# Reshaping a nanobody against the mitomycin resistance protein

Our target was the mitomycin resistance protein from Actinomycetes: MSSELSELANVGPAVAAYFDRIGVTAIAQLRGQDPVELYERMSAAHGRRLDPCLLDTVMSAVDQAEGKPARPWWHYTPDRKRLLAGTRP

We started from this nanobody, numbered sequentially along its chain: QVQLVESGGGSVQAGGSLRLSCAASGSISDLYAVGWFRQAPGKEREGVAALNIILEARYYANSVKGRFTVSLDNAKNTVYLQMNSLKPEDTALYYCAAQGPGDGFDDLDDDWDYWGQGTQVTVSA

A model of the two together, with the target as the first chain:
Amino acid sequence: MSSELSELANVGPAVAAYFDRIGVTAIAQLRGQDPVELYERMSAAHGRRLDPCLLDTVMSAVDQAEGKPARPWWHYTPDRKRLLAGTRP
Amino acid sequence: QVQLVESGGGSVQAGGSLRLSCAASGSISDLYAVGWFRQAPGKEREGVAALNIILEARYYANSVKGRFTVSLDNAKNTVYLQMNSLKPEDTALYYCAAQGPGDGFDDLDDDWDYWGQGTQVTVSA
């Protein structure tokens, strides 16, 4: 079944499923959310640390929900590396 | 350690179609993402269409959405860009590019580190 979130750029079925597992199924639920916190909840729900590149798409999804332009996922990679540097093993 | 070689460029009249191919020397299924960039004279290089293999996500620039389709043939280790309804403003040097794989656990390669030499597409009015 398609998700409302799949309407967002960079969000395909796999990304939408990660959101669904943490109870996020509507675009409105993304507004004001911390993308790192969402990624960490996704990882905890999955039982292991997920591919860090997923955070690029989560940042994009939050931006789009807040009315910012849809950027390609790789636009977010530098910020993702900076944000995750303090949380890596 | 992926090498990318583009083919399929050429000249075409507006409204026409072309399919670009990008043959890879390594397994494309091991890459994080594959995609196509273009650079028109006097302009910055821009992302046109890309496929995130790990996340099963696609990106298309607004100027090509609905006209271009990126696809992957794992058996042929080849990335395609199908370009329909071509316009003169699509004239550019088109590059195949790839992200990944990284060299270690802590360093996922999420930069576009692998590039082909480019193939010219020219669309006449």

All structures and outcomes here were computed, so they describe predicted interface quality and have no support from experiment.

## CDR3 and the surfaces around target K81 and D51

We began with D109S, D111S and W112F in the binder's CDR3. D109 had no steady partner, D111 formed a salt bridge with target K81, and W112 lay against target W73 and W74. The modelled interface improved greatly, making this the running best. S109 grazed K81, S111 had no steady contact, and F112 kept W74. The smaller ring may have fitted better, though no single mutation could take the credit.

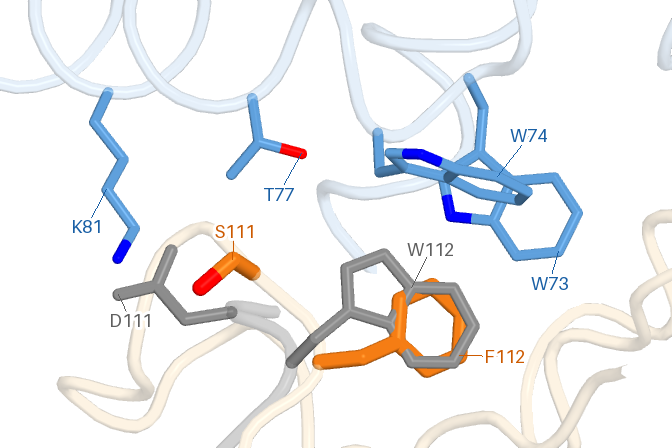
W112F and D111S beside target W73, W74 and K81, with old side chains gray, new ones orange and target residues blue. Each close-up shows one of several predicted models, with close polar atoms joined by dashes; some don't hold up in repeat predictions, and the text doesn't count them.

On that design came I54V and L108G. Binder I54, in CDR2, rested on target D51, while L108 made a backbone hydrogen bond to target K81. The pair ranked far lower. Both replacements only brushed those partners, suggesting that valine shortened the reach or glycine loosened the loop.

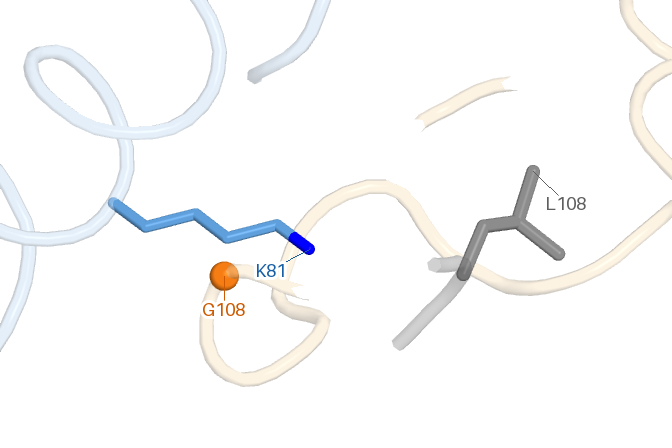
L108G near target K81, with the old binder laid onto the new pose.

Round three combined F105E with L108G. Binder F105 covered target R49 through P52, and L108 had its backbone bond to target K81. This variant came out far behind in the prediction. E105 merely skimmed target R88, and the K81 bond disappeared. A carboxylate may have been unwelcome near acidic D51, though the glycine could also have hurt.

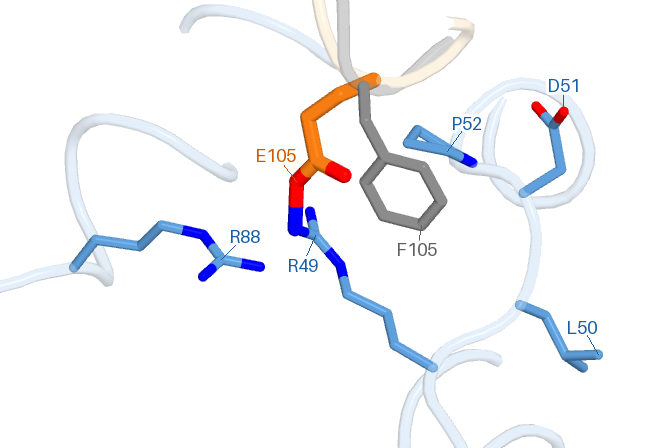
F105E with target R49 through P52 and R88.

Next, F105E replaced the same ring alongside D107G, at a binder position without steady contacts. The modelled interface deteriorated sharply. Neither new residue held on to the target, and binder Y32 lost its hydrogen bond to target D51. Charge repulsion remained plausible, as did extra flexibility from glycine.

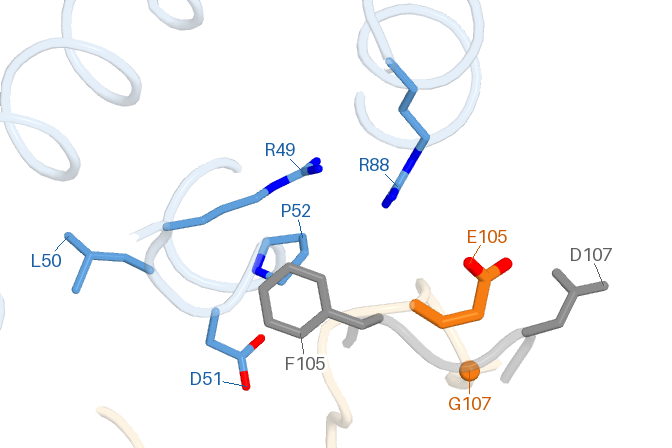
F105E and D107G with target R49 through P52 and R88.

Round five brought I54W and E56D, where the binder leaned on target D51 and grazed target A14, respectively. The pair was predicted to diminish binding greatly. D56 met target P13, but W54 hardly reached D51, and binder Y32 let go of it too. Perhaps the bulky indole fitted this edge poorly.

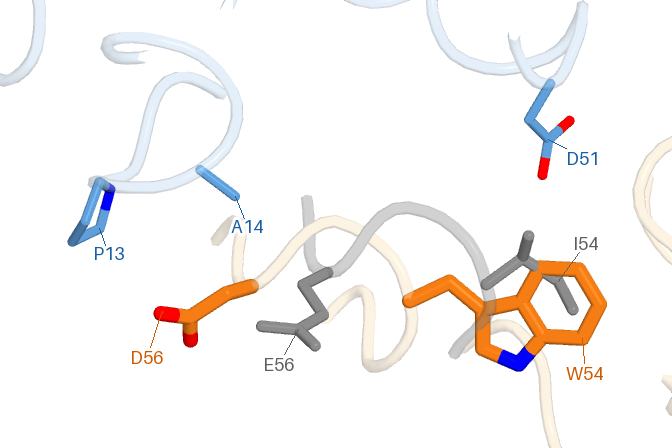
I54W and E56D beside target P13, A14 and D51.

Then came E56R, L108G and D110A. Binder E56 skimmed target A14, L108 bonded to target K81, and D110 lay along target T77, P78 and K81, forming a salt bridge with the lysine. The design ranked far lower. R56 brushed target G12 and P13, and G108 brushed K81, while A110 kept P78 and made a backbone bond to T77. The weakened hold on K81 was a possible cause.

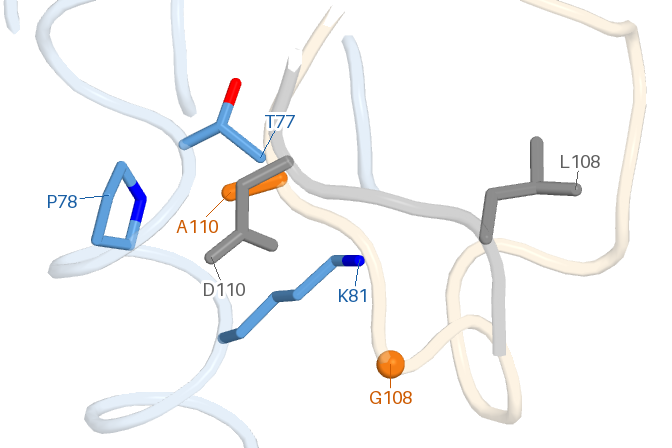
D110A and L108G beside target T77, P78 and K81.

## The target's W73 and W74 and their surroundings

Round seven introduced Y59M, L108E and F112D. Binder Y59 spanned target A9, N10 and R71 through W74, L108 bonded to target K81, and F112 rested on W74. The variant fell far behind in the prediction and could not be placed reliably on the target. Removing aromatic rings and adding charge beside the tryptophans probably suited that greasy surface badly.

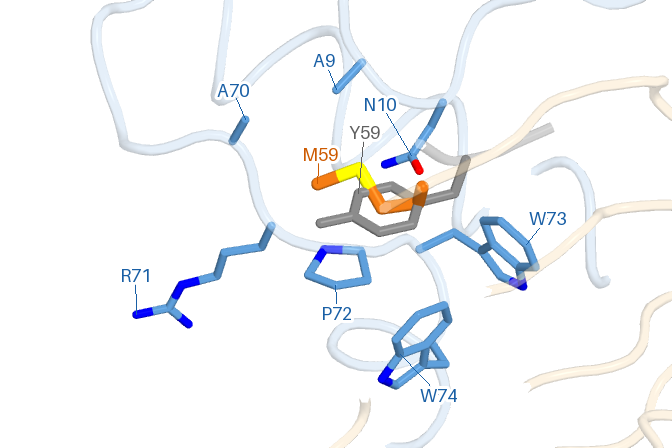
Y59M with target A9, N10 and A70 through W74.

N52F, Y59I and G104L followed. Binder N52 touched target C53 and W73, Y59 covered its broad patch, and G104 made a backbone bond to target D51. The modelled interface deteriorated greatly. In a shifted pose, F52 added target T57, L104 met target K81, and I59 retained only W73. A branched side chain seemed a poor substitute for tyrosine's flat face.

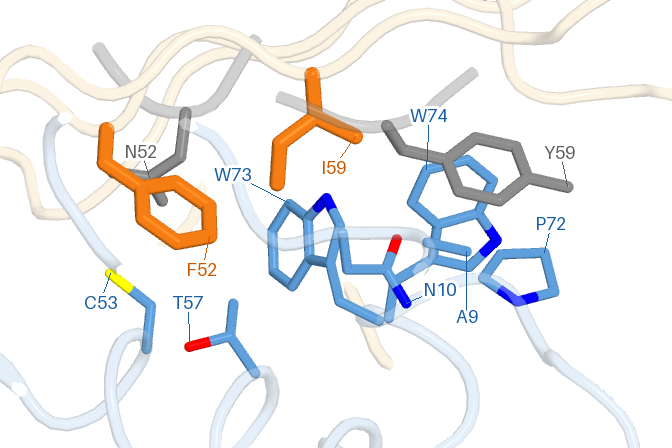
Y59I and N52F with target C53, T57, P72, W73 and W74.

Round nine made L51I, L55Y and Y59H in CDR2. L51 grazed target W73, L55 sat against target C53 and L54, and Y59 lay across the tryptophan patch. Together they ranked far lower. I51 still grazed W73, and Y55 added target Y18 and a hydrogen bond to target D51's backbone. However, H59 lost target A9, N10 and W74, and framework residue F37 also lost W74. Those losses may have outweighed the gains.

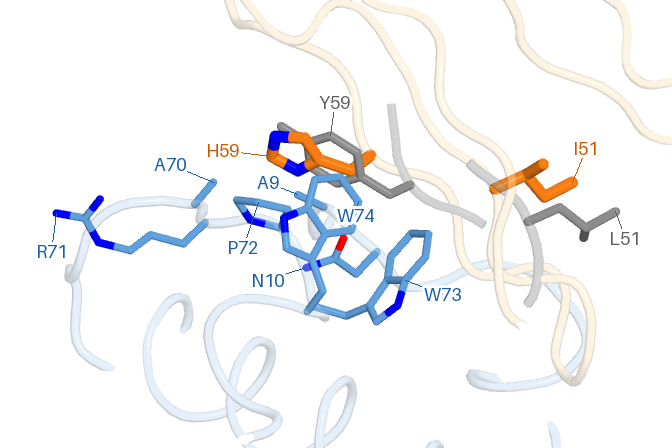
Y59H and L51I with target A9, N10 and A70 through W74.

The next pair was A50Y and D110Y. Binder A50 nestled against both target tryptophans, and D110 held its salt bridge to target K81. This design came out far behind, with no dependable binding arrangement in the prediction. Position 50 may have lacked room for a ring, but there were no new contacts to check that against.

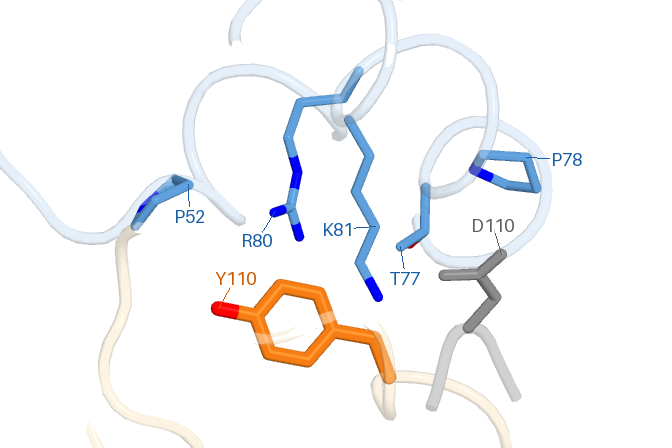
D110Y near target T77, P78 and K81, with the variant laid onto the earlier design's pose.

## The flanks at target D51 and K81

Round eleven tried Y32M in CDR1 and D103E in CDR3. Y32 touched and hydrogen-bonded to target D51, while D103 held a like charge near that aspartate. Predicted binding diminished steeply. M32 settled on target C53, and E103 lightly touched target P52 and K81. Methionine lacks tyrosine's ring and hydroxyl, which may have mattered, although neither mutation was tested alone.

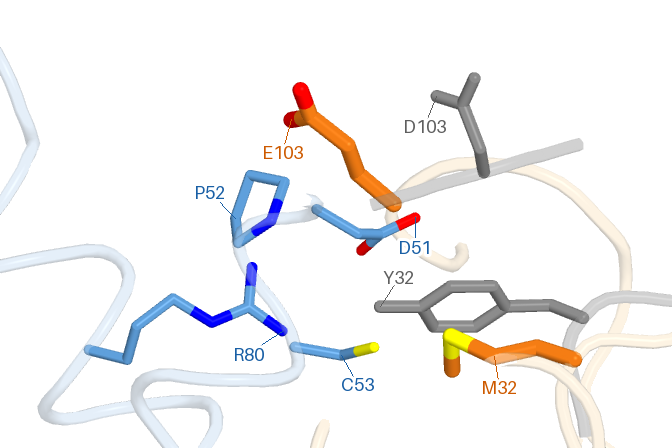
Y32M and D103E beside target D51, P52 and C53.

Y59M and F105V then replaced the binder rings lying on the target's tryptophan patch and its R49 to P52 stretch, respectively. The result ranked far lower, and its position on the target was uncertain. Given the earlier rounds involving Y59, the lost tyrosine was a reasonable suspect.

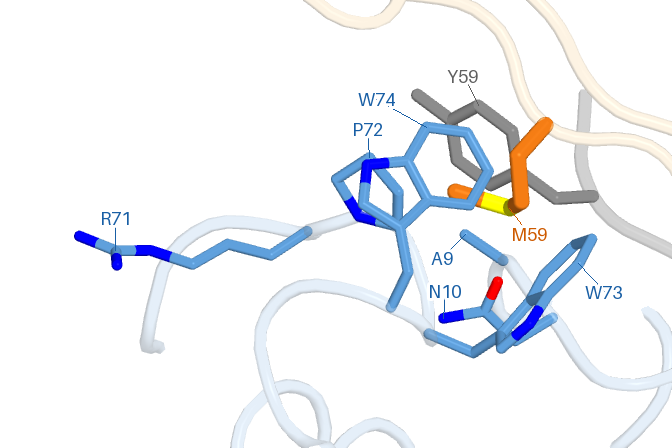
Y59M with target A9, N10 and R71 through W74.

Round thirteen joined I54V, E56R and D110S. The old residues rested on target D51, grazed target A14 and paired with target K81, in that order. The modelled interface deteriorated substantially. V54 had no steady contact, R56 skimmed target G12 through A14, and S110 scarcely reached target T77 and K81. Loosening both flanks at once may have been the cost.

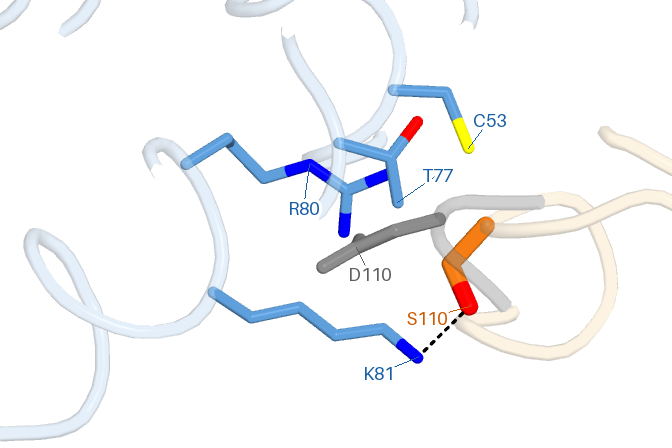
D110S near target T77, R80 and K81, with the old binder laid onto the new pose.

Next came A57S and F105V. Binder A57 lay against target W73, and F105 covered target R49 through P52. The variant came out ahead in the prediction and became the running best. S57 only brushed target N10 and W73, and V105 had no steady partner, so their own contacts did not explain the gain. The pose shifted, bringing binder Y32 and I54 onto target C53 and binder A33 onto W73. That seating may have compensated for losses such as Y32's bond to target D51 and binder Y59's contact with W73.

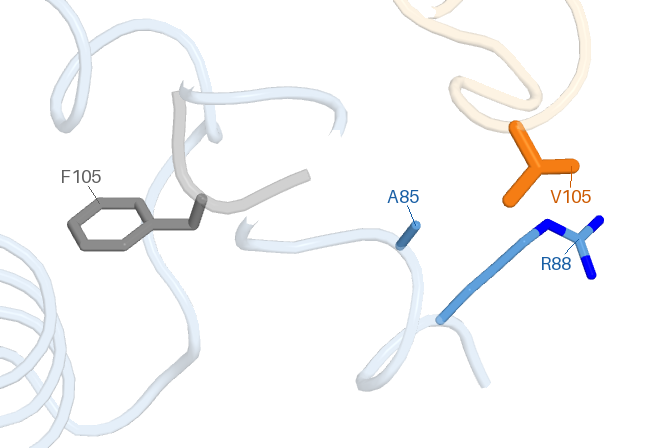
F105V with target A85 and R88, with the old binder laid onto the new pose.

Round fifteen added D110A and F112Y to that design. By now binder D110 made only a backbone hydrogen bond to target K81, while F112 rested on target W74. The pair ranked higher and was carried forward as the running best. Both interactions survived, and binder Y59 regained target W73. A backbone bond needs no carboxylate, which may be why alanine served, while tyrosine preserved an aromatic face. Either mutation could have supplied the gain.

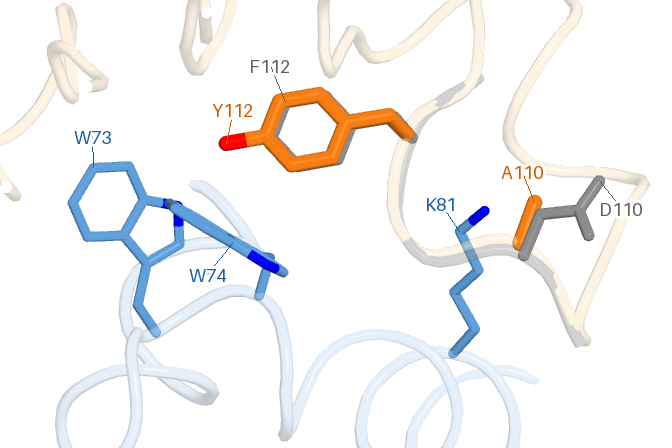
D110A and F112Y beside target W73, W74 and K81.

## CDR2 and CDR3 around target W73

Round sixteen brought Q99M, L108G and A110S. Binder Q99 hydrogen-bonded to target W73 and T77, L108 lay along target K81 and R82, and A110 had its backbone bond to K81. The modelled interface deteriorated sharply. The pose moved, leaving M99 on target W74, S110 on T77 and G108 just grazing K81. Losing glutamine's polar amide or leucine's bulk could have unsettled CDR3.

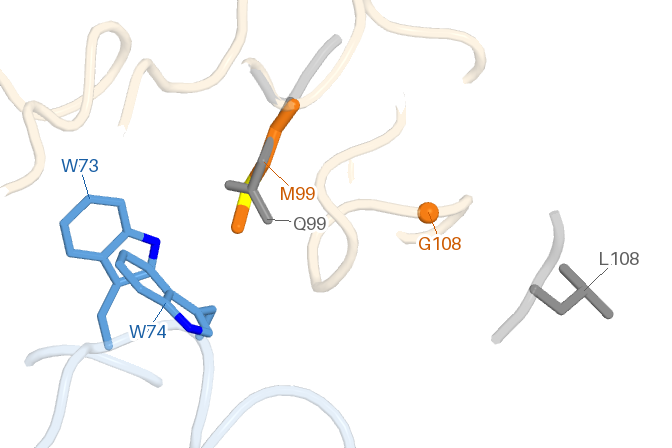
Q99M and L108G with target W73 and W74, with the old binder laid onto the new pose.

I54R and S57I followed. Binder I54 sat against target D51 and C53, and S57 brushed target N10 and W73. The design ranked far lower, and no trustworthy pose emerged. Arginine near an aspartate might look attractive, but both replacements were larger and may have crowded CDR2.

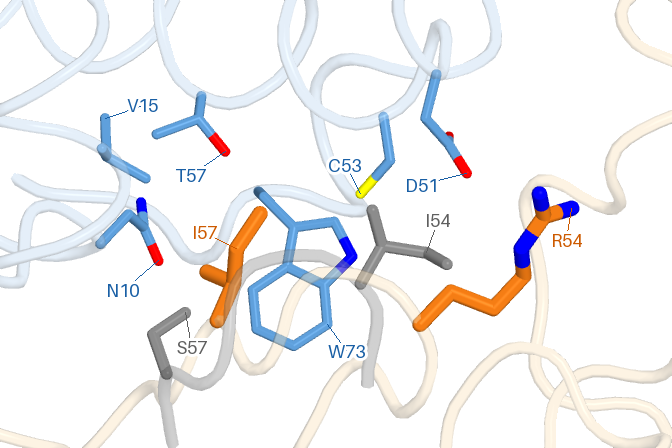
S57I and I54R with target N10, D51, C53 and W73.

Round eighteen paired N52R with A110D. Binder N52 touched target W73, and A110 made the backbone bond to target K81. These mutations were predicted to diminish binding greatly. R52 kept W73 and gained hydrogen bonds to target T57 and the backbone of target N10. Yet binder D110 and D107 lacked the earlier bonds to K81, and binder L108 left target R82. The new CDR2 bonds apparently could not offset the looser CDR3.

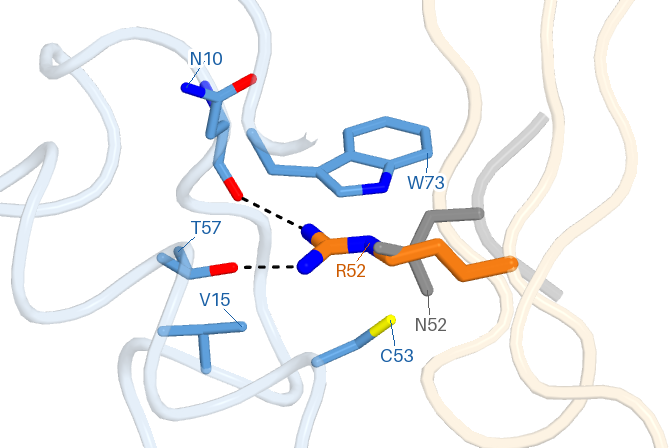
N52R beside target N10, T57 and W73.

Round nineteen made L51V, Y59L and S109T. Binder L51 grazed target W73, Y59 covered target P72 through W74, and S109 skimmed target P78 and R82. In the prediction this variant fell far behind, with no reliable placement. As with every other replacement of Y59, losing the tyrosine was a likely but unisolated cause.

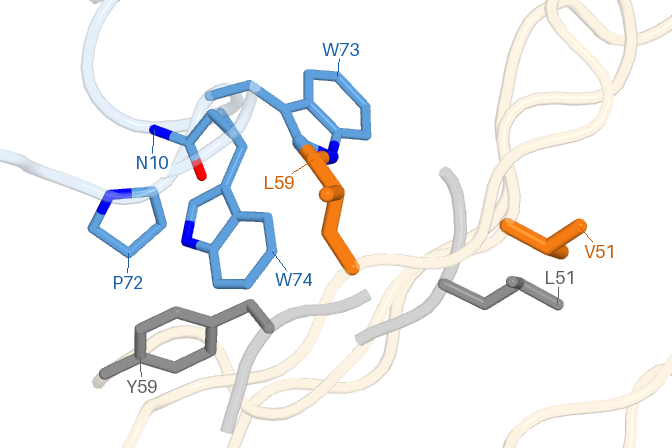
Y59L and L51V with target N10, P72, W73 and W74.

## The interface as a whole

The overall best was the design from round fifteen, carrying A57S, F105V, D109S, D110A, D111S and W112Y. It ranked far higher than the start, and its interface was predicted with confidence.

Its sequence was: QVQLVESGGGSVQAGGSLRLSCAASGSISDLYAVGWFRQAPGKEREGVAALNIILESRYYANSVKGRFTVSLDNAKNTVYLQMNSLKPEDTALYYCAAQGPGDGVDDLSASYDYWGQGTQVTVSA

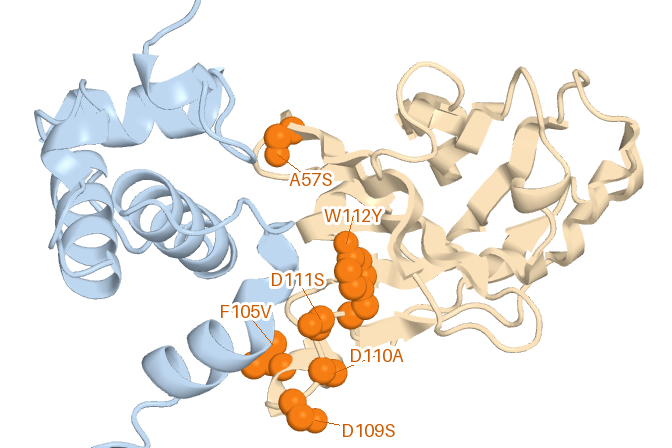
The whole final complex, with the target pale blue, the binder pale orange and side chains that differ from the start as orange spheres.

So what did this target want? The predictions favored a largely nonpolar cradle for its W73 and W74. The binder supplied aromatic F37, Y59 and Y112, along with small A33 and A50. Neutral polar residues completed it: N52 lay against W73, Q99 hydrogen-bonded to target W73 and T77, and S111 bonded to the backbone of W74.

On one flank, the predictions favored binder Y32 and I54 against target D51 and C53, with aliphatic L55 against target V15 and L54. On the other, binder L108 lay along target K81 and R82, while K81 received backbone bonds from binder D107 and A110 and a salt bridge from binder D113. Small neutral side chains served at binder positions 109 to 111.

The predictions disfavored designs that replaced binder Y59, put glycine at 108 or glutamate at 105, swapped out I54, or added bulk at 50 or 52. Because mutations always came in groups, these were patterns rather than verdicts on single residues. Overall, the predictions favored keeping the tryptophans and both flanks engaged together over adding contacts at any one spot.